Substitutions in a minibinder against triosephosphate isomerase

The target is triosephosphate isomerase from Metamycoplasma hyosynoviae.

Target sequence: MKYFIANLKSELSYLETKKYLTDIASYIPKTTLDLASTYIGLAVMSSALPFALDYFSNNTFKIGAQNVSSYNKGCMVDETTVTSLKEMQVKFAIVGHSYVRKSKCESNELINSQILLLQENNILPILCIGESAQDCNSKDRLMKFLTKEIEECTKNVDLKSLIIAYEPISYIGTGKIPKIMYLEDAINFIKQKTNHQVPVLYGGSVCDNTISSLLEVKNLDGFLIGYYSINPQNFIDLINKTNCK

Starting binder sequence: GPEFTPEEKHERNVKAYKGLYLVFKRDKDNGVLPKDKEEAFRLTKQKLKEAQRELAAQRRKNAQ

Predicted starting complex, target first:
């Protein structure tokens, strides 16, 4: 299974998202994709989830949430609960994205509770982890950072129902990727820490200019794509380069 | 990622193209399928039939 997750963030309006979904559906039959071994995920804004899930109710595209409340019910304002995500038949949810960790001051304990709620409701968590440039100056410090992130976020988590997206923060939106050896070391360590049970994705400046180098990275199960995925043709063309018959 | 048996691969292909077929058919029936997407609908129907034929052949092979 290869995973291609579009994190559309808030780049598209509601009407632009509707057009995106209808356009992307029309590109698939023109490809040579191995759909049996390809997981295509679209993480849309919460306002677009009901439309997207009704439109793709037959699971050709996996529709996901960009976040989830750490509470299943209560007085939290403007948070989508796991109960509502389950009722809409959401397939996955992104948790711990660096932009959300910063803007909402999310602790690893909070992210752990989000993962447990998602799994209790049969929704696949996609956990984002990644160091800032200031958090690691050496391989030893990187491995200590990743250990802390994984152990705290995955406490009591079923590893067989989890995806980890490795997104080194200093490379998000820059057009640059880390050296391939650095990526391989990080991904192999994440695989080891998770007993080789967790698919590992790479995120950060995934585009047509970087994909050929990223495909050289061993043990990578797929990609989390941000800005480049906003154009539905670009997203499908990227997938077709990487996982076609 | 997980490895699928030949039958499981064909089942997943049928499911994927059936999903697309149903999307295009609903848009066509509701009169909202753009003209420039009619070819995608035709290709989807063709690929669904091919996937269904491949699944049936694999099931016959597995029954022997």
């Amino acid at each position: 299974m290869k995973y291609f997750i579009a994190n559309l963030k808030s780049e598209l309006s509601y009407l632009e998202t509707k057009k995106y979904l209808t356009d992307i559906a029309s590109y698939i039959p023109k490809t040579t994709l191995d759909l049996a071994s390809t997981y295509i995920g679209l993480a849309v804004m919460s306002s677009a989830l009901p439309f997207a899930l009704d439109y793709f109710s037959n699971n050709t595209f996996k529709i996901g949430a960009q976040n989830v409340s750490s509470y299943n019910k209560g007085c939290m304002v403007d948070e989508t609960t796991v109960t509502s995500l389950k009722e809409m038949q959401v397939k996955f949810a992104i948790v711990g994205h660096s932009y959300v960790r910063k803007s909402k001051c999310e602790s690893n304990e909070l992210i752990n509770s989000q993962i447990l709620l998602l799994q209790e409701n049969n929704i696949l968590p996609i956990l984002c982890i990644g160091e800032s440039a200031q958090d690691c100056n050496s391989k030893d410090r990187l491995m200590k950072f990743l250990t802390k992130e994984i152990e705290e976020c995955t406490k009591n988590v079923d590893l067989k129902s989890l995806i980890i997206a490795y997104e080194p923060i200093s490379y998000i939106g820059t057009g640059k990727i880390p050296k391939i050896m650095y990526l391989e070391d990080a991904i192999n360590f994440i695989k080891q820490k998770t007993n080789h049970q967790v698919p590992v994705l790479y995120g950060g400046s995934v585009c047509d200019n970087t994909i050929s180098s990223l495909l050289e990275v061993k043990n990578l199960d797929g990609f989390l794509i941000g800005y480049y995925s906003i154009n539905p043709q670009n997203f499908i063309d990227l997938i077709n380069k990487t996982n076609c018959k | 990622g997980p490895e699928f048996t030949p039958e499981e691969k064909h089942e997943r292909n049928v499911k994927a193209y059936k999903g697309l077929y149903l999307v295009f058919k609903r848009d066509k029936d509701n009169g909202v399928l753009p003209k420039d997407k009619e070819e995608a609908f035709r290709l989807t129907k063709q690929k669904l039939k091919e996937a269904q034929r491949e699944l049936a052949a694999q099931r016959r092979k597995n029954a022997q």

All structures and binding outcomes here are computational estimates, and none has been measured.

The first mutant carries F4->W and K47->N, and predicted affinity falls relative to the parent, the best design so far. In the binder's second helix, K47 hydrogen bonds to the backbone of target P29 and T31, bonds the shorter asparagine probably cannot reach. In the N-terminal loop, W4 only grazes target M1, where phenylalanine rested. Neither substitution is kept.

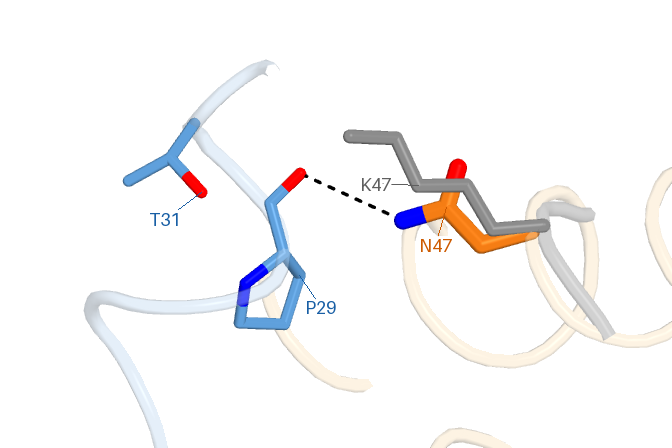
K47->N near target P29 and T31, with the old side chain gray, the new one orange and target residues blue. Only one of the repeated predictions is pictured each time, with dashes for its possible hydrogen bonds; the text counts only contacts that most of the models share.

With G1->S and K15->D, predicted affinity holds level. The binder's first residue has little contact either way. In the first helix, D15 meets target N59, while binder L20 loses a backbone hydrogen bond to target T60. The parent stays.

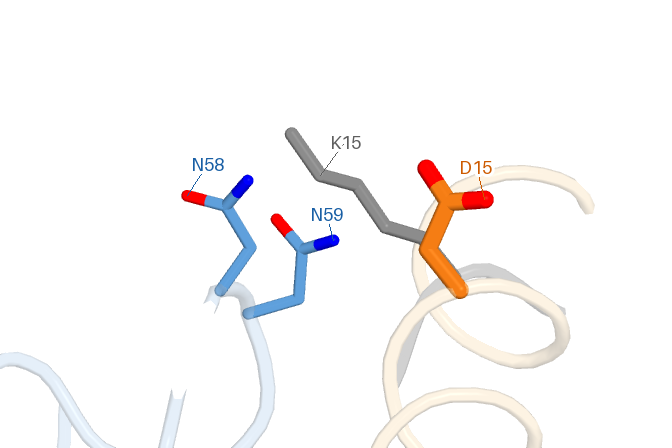
K15->D beside target N58 and N59.

Combining V23->A with K47->E has a strongly negative predicted effect. V23, in the first helix, lies against target Y55 and F56, but alanine reaches only Y55. Glutamate cannot donate the hydrogen bonds that K47 makes to the target backbone, and binder R26 also loses its hold on target Y55. The pair is dropped.

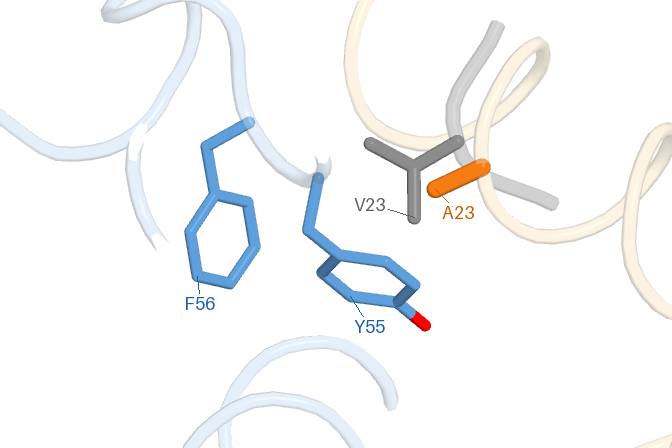
V23->A with target Y55 and F56.

A16->E and F24->V, both in the first helix, make predicted affinity fall sharply. E16 adds contact with target T60 but brings a charge against the nonpolar target L35. F24 covers target A25 and S26, whereas valine hardly reaches A25. Either change could be costly, and both are discarded.

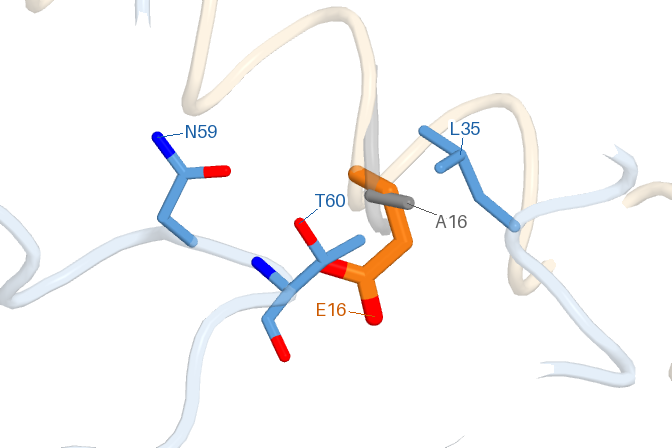
A16->E near target L35, N59 and T60.

For K9->F with N13->T, early in the first helix, predicted affinity rises. F9 trades a salt bridge with target D34 for packing against D34, still touching A36, and T13 gives up a hydrogen bond to the target A36 backbone. Nearby, binder E3 gains a hydrogen bond to target M1, and binder F4 shifts from M1 to target S37. That rearrangement may help, though the contacts give no clear explanation. This mutant becomes the parent.

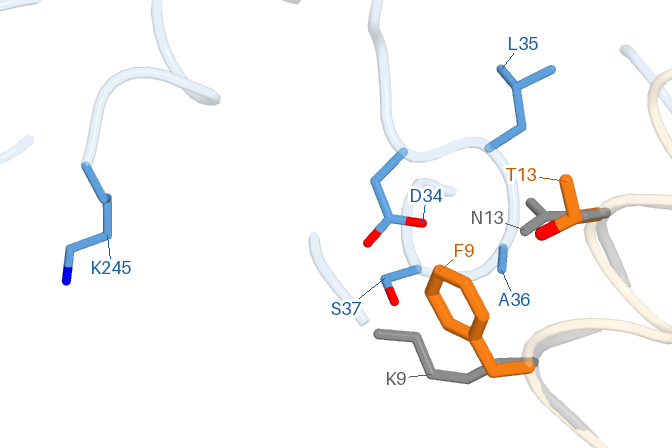
K9->F and N13->T with target D34, L35, A36 and S37.

The predicted effect of L20->F plus T44->D is strongly negative. No reliable bound arrangement emerges, so the new contacts are unknown. In the parent, L20 sits among target A25, I28 and T60, where a rigid ring may not fit, and T44 in the second helix brushes target P29, a poor partner for a charge. The parent is retained.

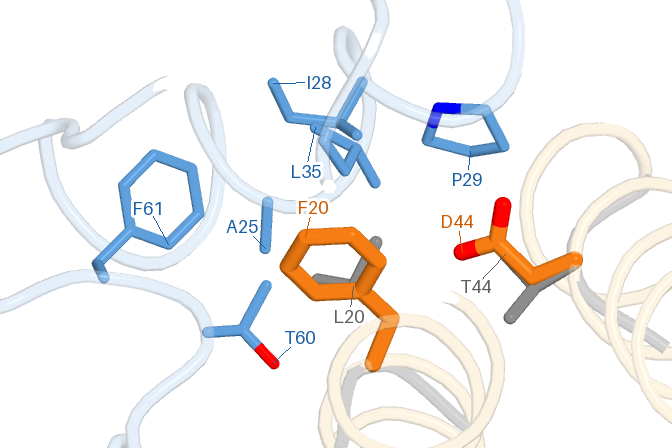
L20->F and T44->D laid onto the parent's pose, near target A25, I28, P29 and T60.

Predicted affinity falls with Y17->M and K37->T. Methionine loses most of the contact that the first-helix tyrosine makes with target L35. In the second helix, threonine gives up K37's salt bridge to target D23 and hydrogen bond to target T22. Neither is carried forward.

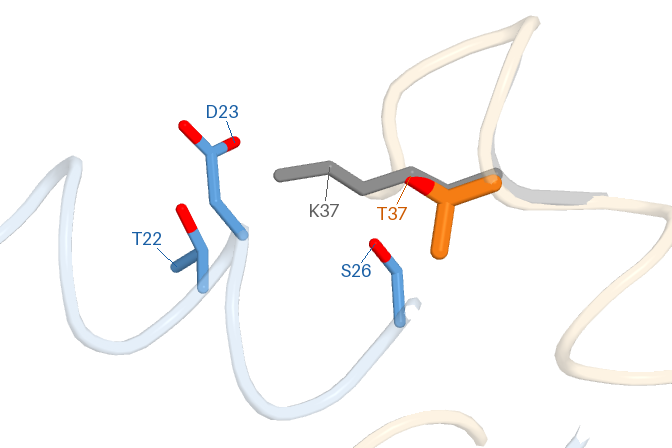
K37->T opposite target T22, D23 and S26.

A16->Q together with Y17->V lowers predicted affinity. Glutamine keeps alanine's contacts with target L35 and T60 without adding any, while valine scarcely reaches L35. Both replacements of Y17 have now thinned that contact, suggesting that the broad ring is useful. The parent stands.

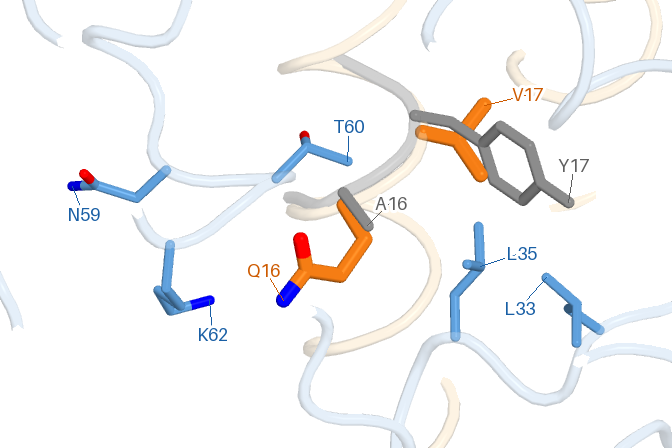
A16->Q and Y17->V around target L33, L35 and T60.

G19->A and D27->S, in the first helix, leave predicted affinity about unchanged. The added methyl group meets target N58 and T60, but serine loses D27's hydrogen bond to target Y55, and binder E3 lets go of target M1. Gains and losses may cancel, and the mutant is not adopted.

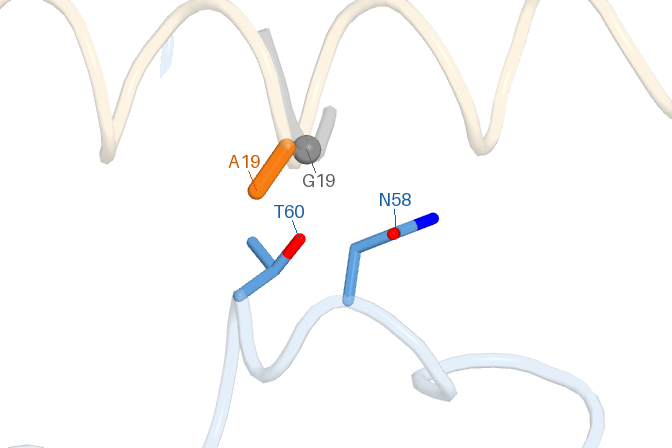
G19->A beside target N58 and T60.

Pairing R26->L with K37->M has a negative predicted effect. R26, in the first helix, forms a salt bridge with target D54 and hydrogen bonds to the backbone of D54 and Y55, while leucine makes no lasting contact. M37 lies along target T22 and S26 but cannot pair with the charge of D23. Both basic residues stay.

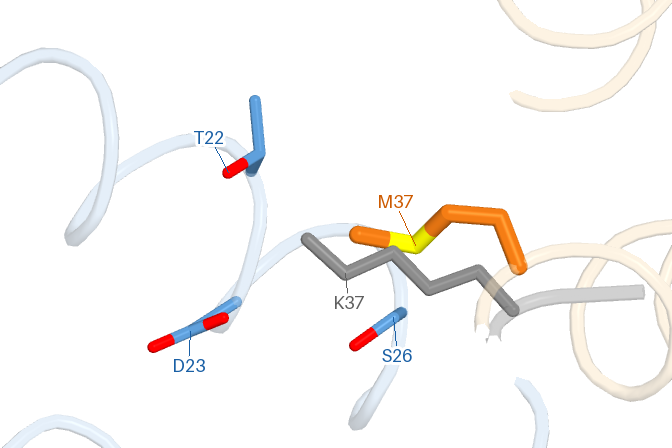
K37->M with target T22, D23 and S26.

When D27->L accompanies K37->T, predicted affinity stays about the same. T37 again loses the lysine's polar bonds, but L27 exchanges a hydrogen bond for nonpolar contact with target Y55 and F56. Either this compensates, or K37 matters less than its contacts suggest. The parent is unchanged.

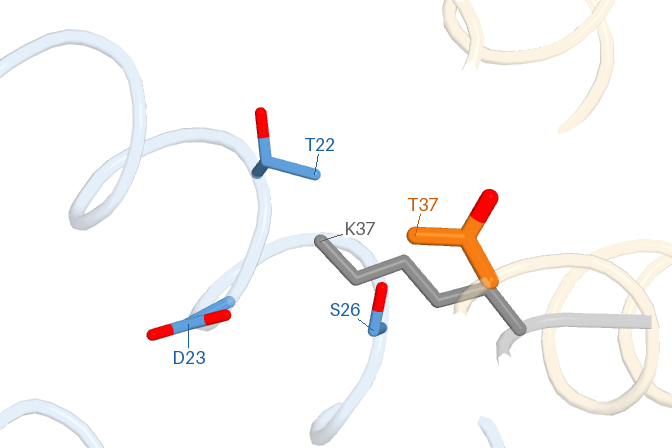
K37->T near target T22, D23 and S26.

P2->Q and A16->W raise predicted affinity. Q2, in the N-terminal loop, only skims target M1. Where alanine met just target L35 and T60, tryptophan also reaches target I28, I40 and F61. Filling this hydrophobic pocket is the likely source of the gain, although the substitution is not tested alone. Both pass into the new parent.

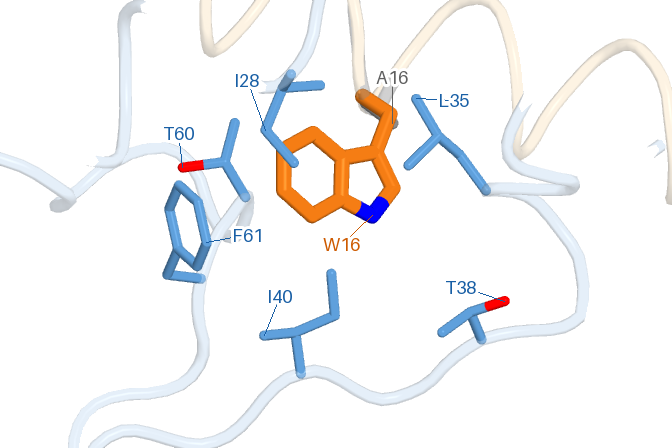
A16->W among target I28, L35, T38, I40, T60 and F61.

With W16->N and L43->E, predicted affinity falls steeply. Asparagine hydrogen bonds to the target L35 backbone but withdraws from I28, I40 and F61. In the second helix, glutamate loses most of L43's contact with target P29 and K30, despite the lysine's opposite charge. Polar groups seem a poor exchange for this nonpolar contact, so W16 and L43 remain.

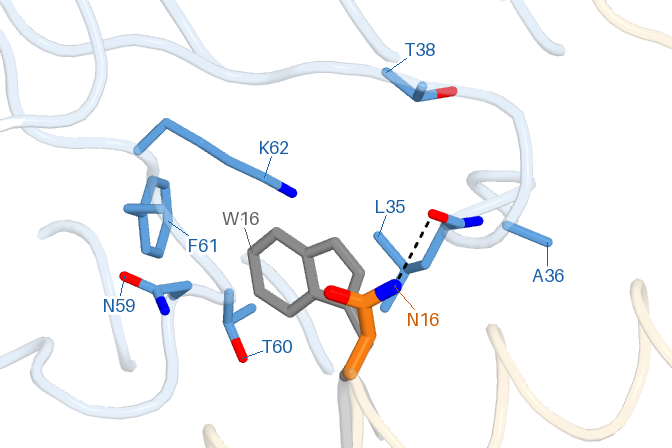
W16->N near target L35, T60 and F61.

The mutant bearing L20->E and A40->E shows a large negative predicted effect. The complex cannot be modelled with any certainty. Judging from the parent, E20 would bury a charge against target A25, I28 and P29, and E40 might crowd target S26, which the second-helix alanine faces closely. Both are set aside.

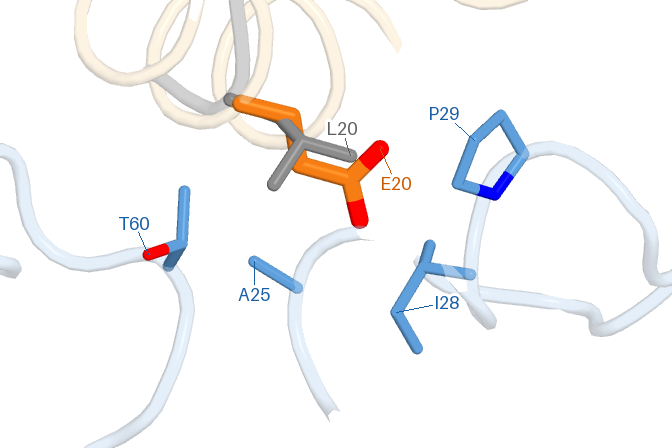
L20->E laid onto the parent's pose, with target A25, I28, P29 and T60.

T13->R with A40->I makes predicted affinity fall. Arginine, like threonine, hardly engages target A36. Isoleucine extends beyond target S26 to P29 and K30, but binder K37 loses its hydrogen bond to target T22 and binder K47 loses contact with P29. The extra bulk may displace the second helix. The parent is kept.

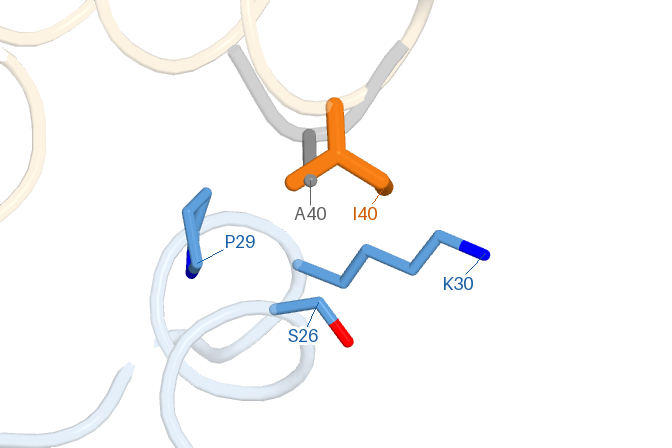
A40->I against target S26, P29 and K30.

Predicted affinity rises for F9->K and V23->L. The restored K9 touches target A36 without recovering its salt bridge to D34. L23 keeps valine's contacts with target Y55 and F56 and extends to target A25, although binder R26 loses its salt bridge to target D54. A fuller hydrophobic fit plausibly explains the gain and agrees with the poor result for the mutant containing A23. This is the new parent.

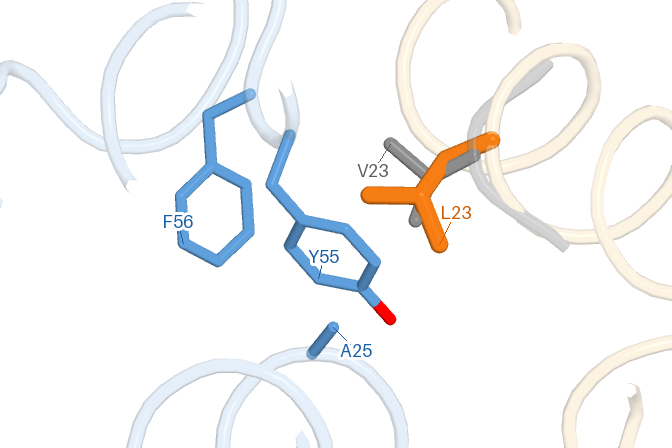
V23->L among target A25, Y55 and F56.

For R12->W and F24->M, the predicted effect is strongly negative. In the first helix, tryptophan replaces R12's hydrogen bond to the target A36 backbone with one to L35. Methionine keeps contact with target S26 but loses A25, and binder R26 loses its bond to the target D54 backbone. Both mutants lacking F24 fare much worse, pointing to its ring, though each carries another substitution. The parent stays.

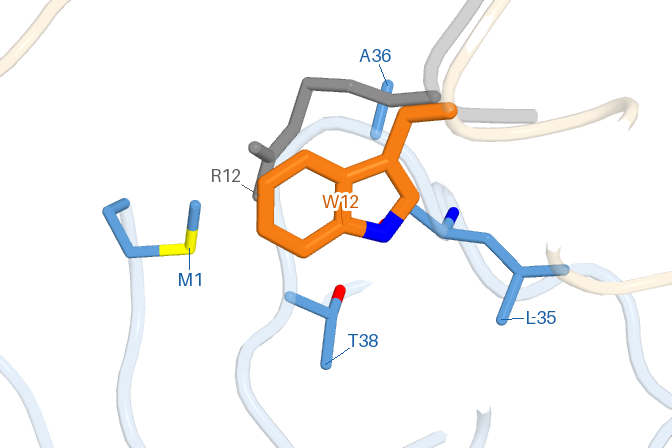
R12->W near target M1, L35, A36 and T38.

The best design overall carries P2->Q, N13->T, A16->W and V23->L. Its predicted affinity is far higher than that of the starting binder, and its interface is modelled with confidence.

Final binder sequence: GQEFTPEEKHERTVKWYKGLYLLFKRDKDNGVLPKDKEEAFRLTKQKLKEAQRELAAQRRKNAQ

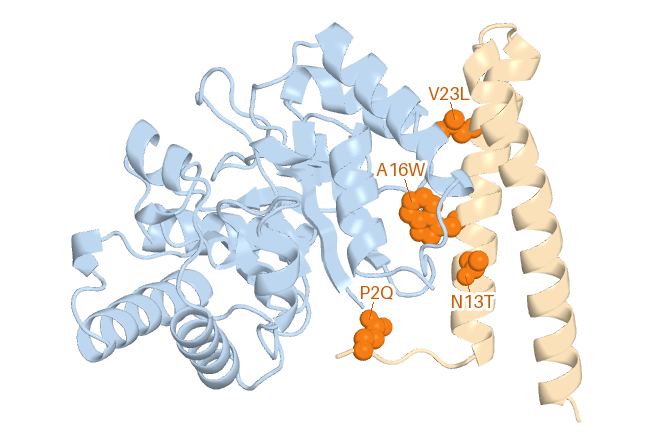
The final complex, with the target pale blue, the binder pale orange and side chains that differ from the start as orange spheres.

For this target, the predictions favor a well-fitted hydrophobic face on the binder's first helix. Position 16 suits a large aromatic residue that reaches target I28, L35, I40 and F61. Leucine suits position 20, against target A25 and I28, and position 23, against target A25, Y55 and F56. Rings are favored at 17, over target L35, and at 24, over target A25 and S26. On the second helix, the favored residues are a small one at 40 and a nonpolar one at 43.

Around this core, the predictions favor long basic side chains that bond to the target backbone: binder R12 to target A36, R26 to D54 and Y55, and K47 to P29 and T31. The case for binder K37, opposite target D23, is weaker, and binder positions 1, 9, 15, 19 and 27 appear more tolerant. Because the substitutions come in pairs, each preference is an inference. Together, the predictions argue against polar or acidic residues in the core, smaller side chains at 16, 17, 23 and 24, and extra bulk at 20 and 40.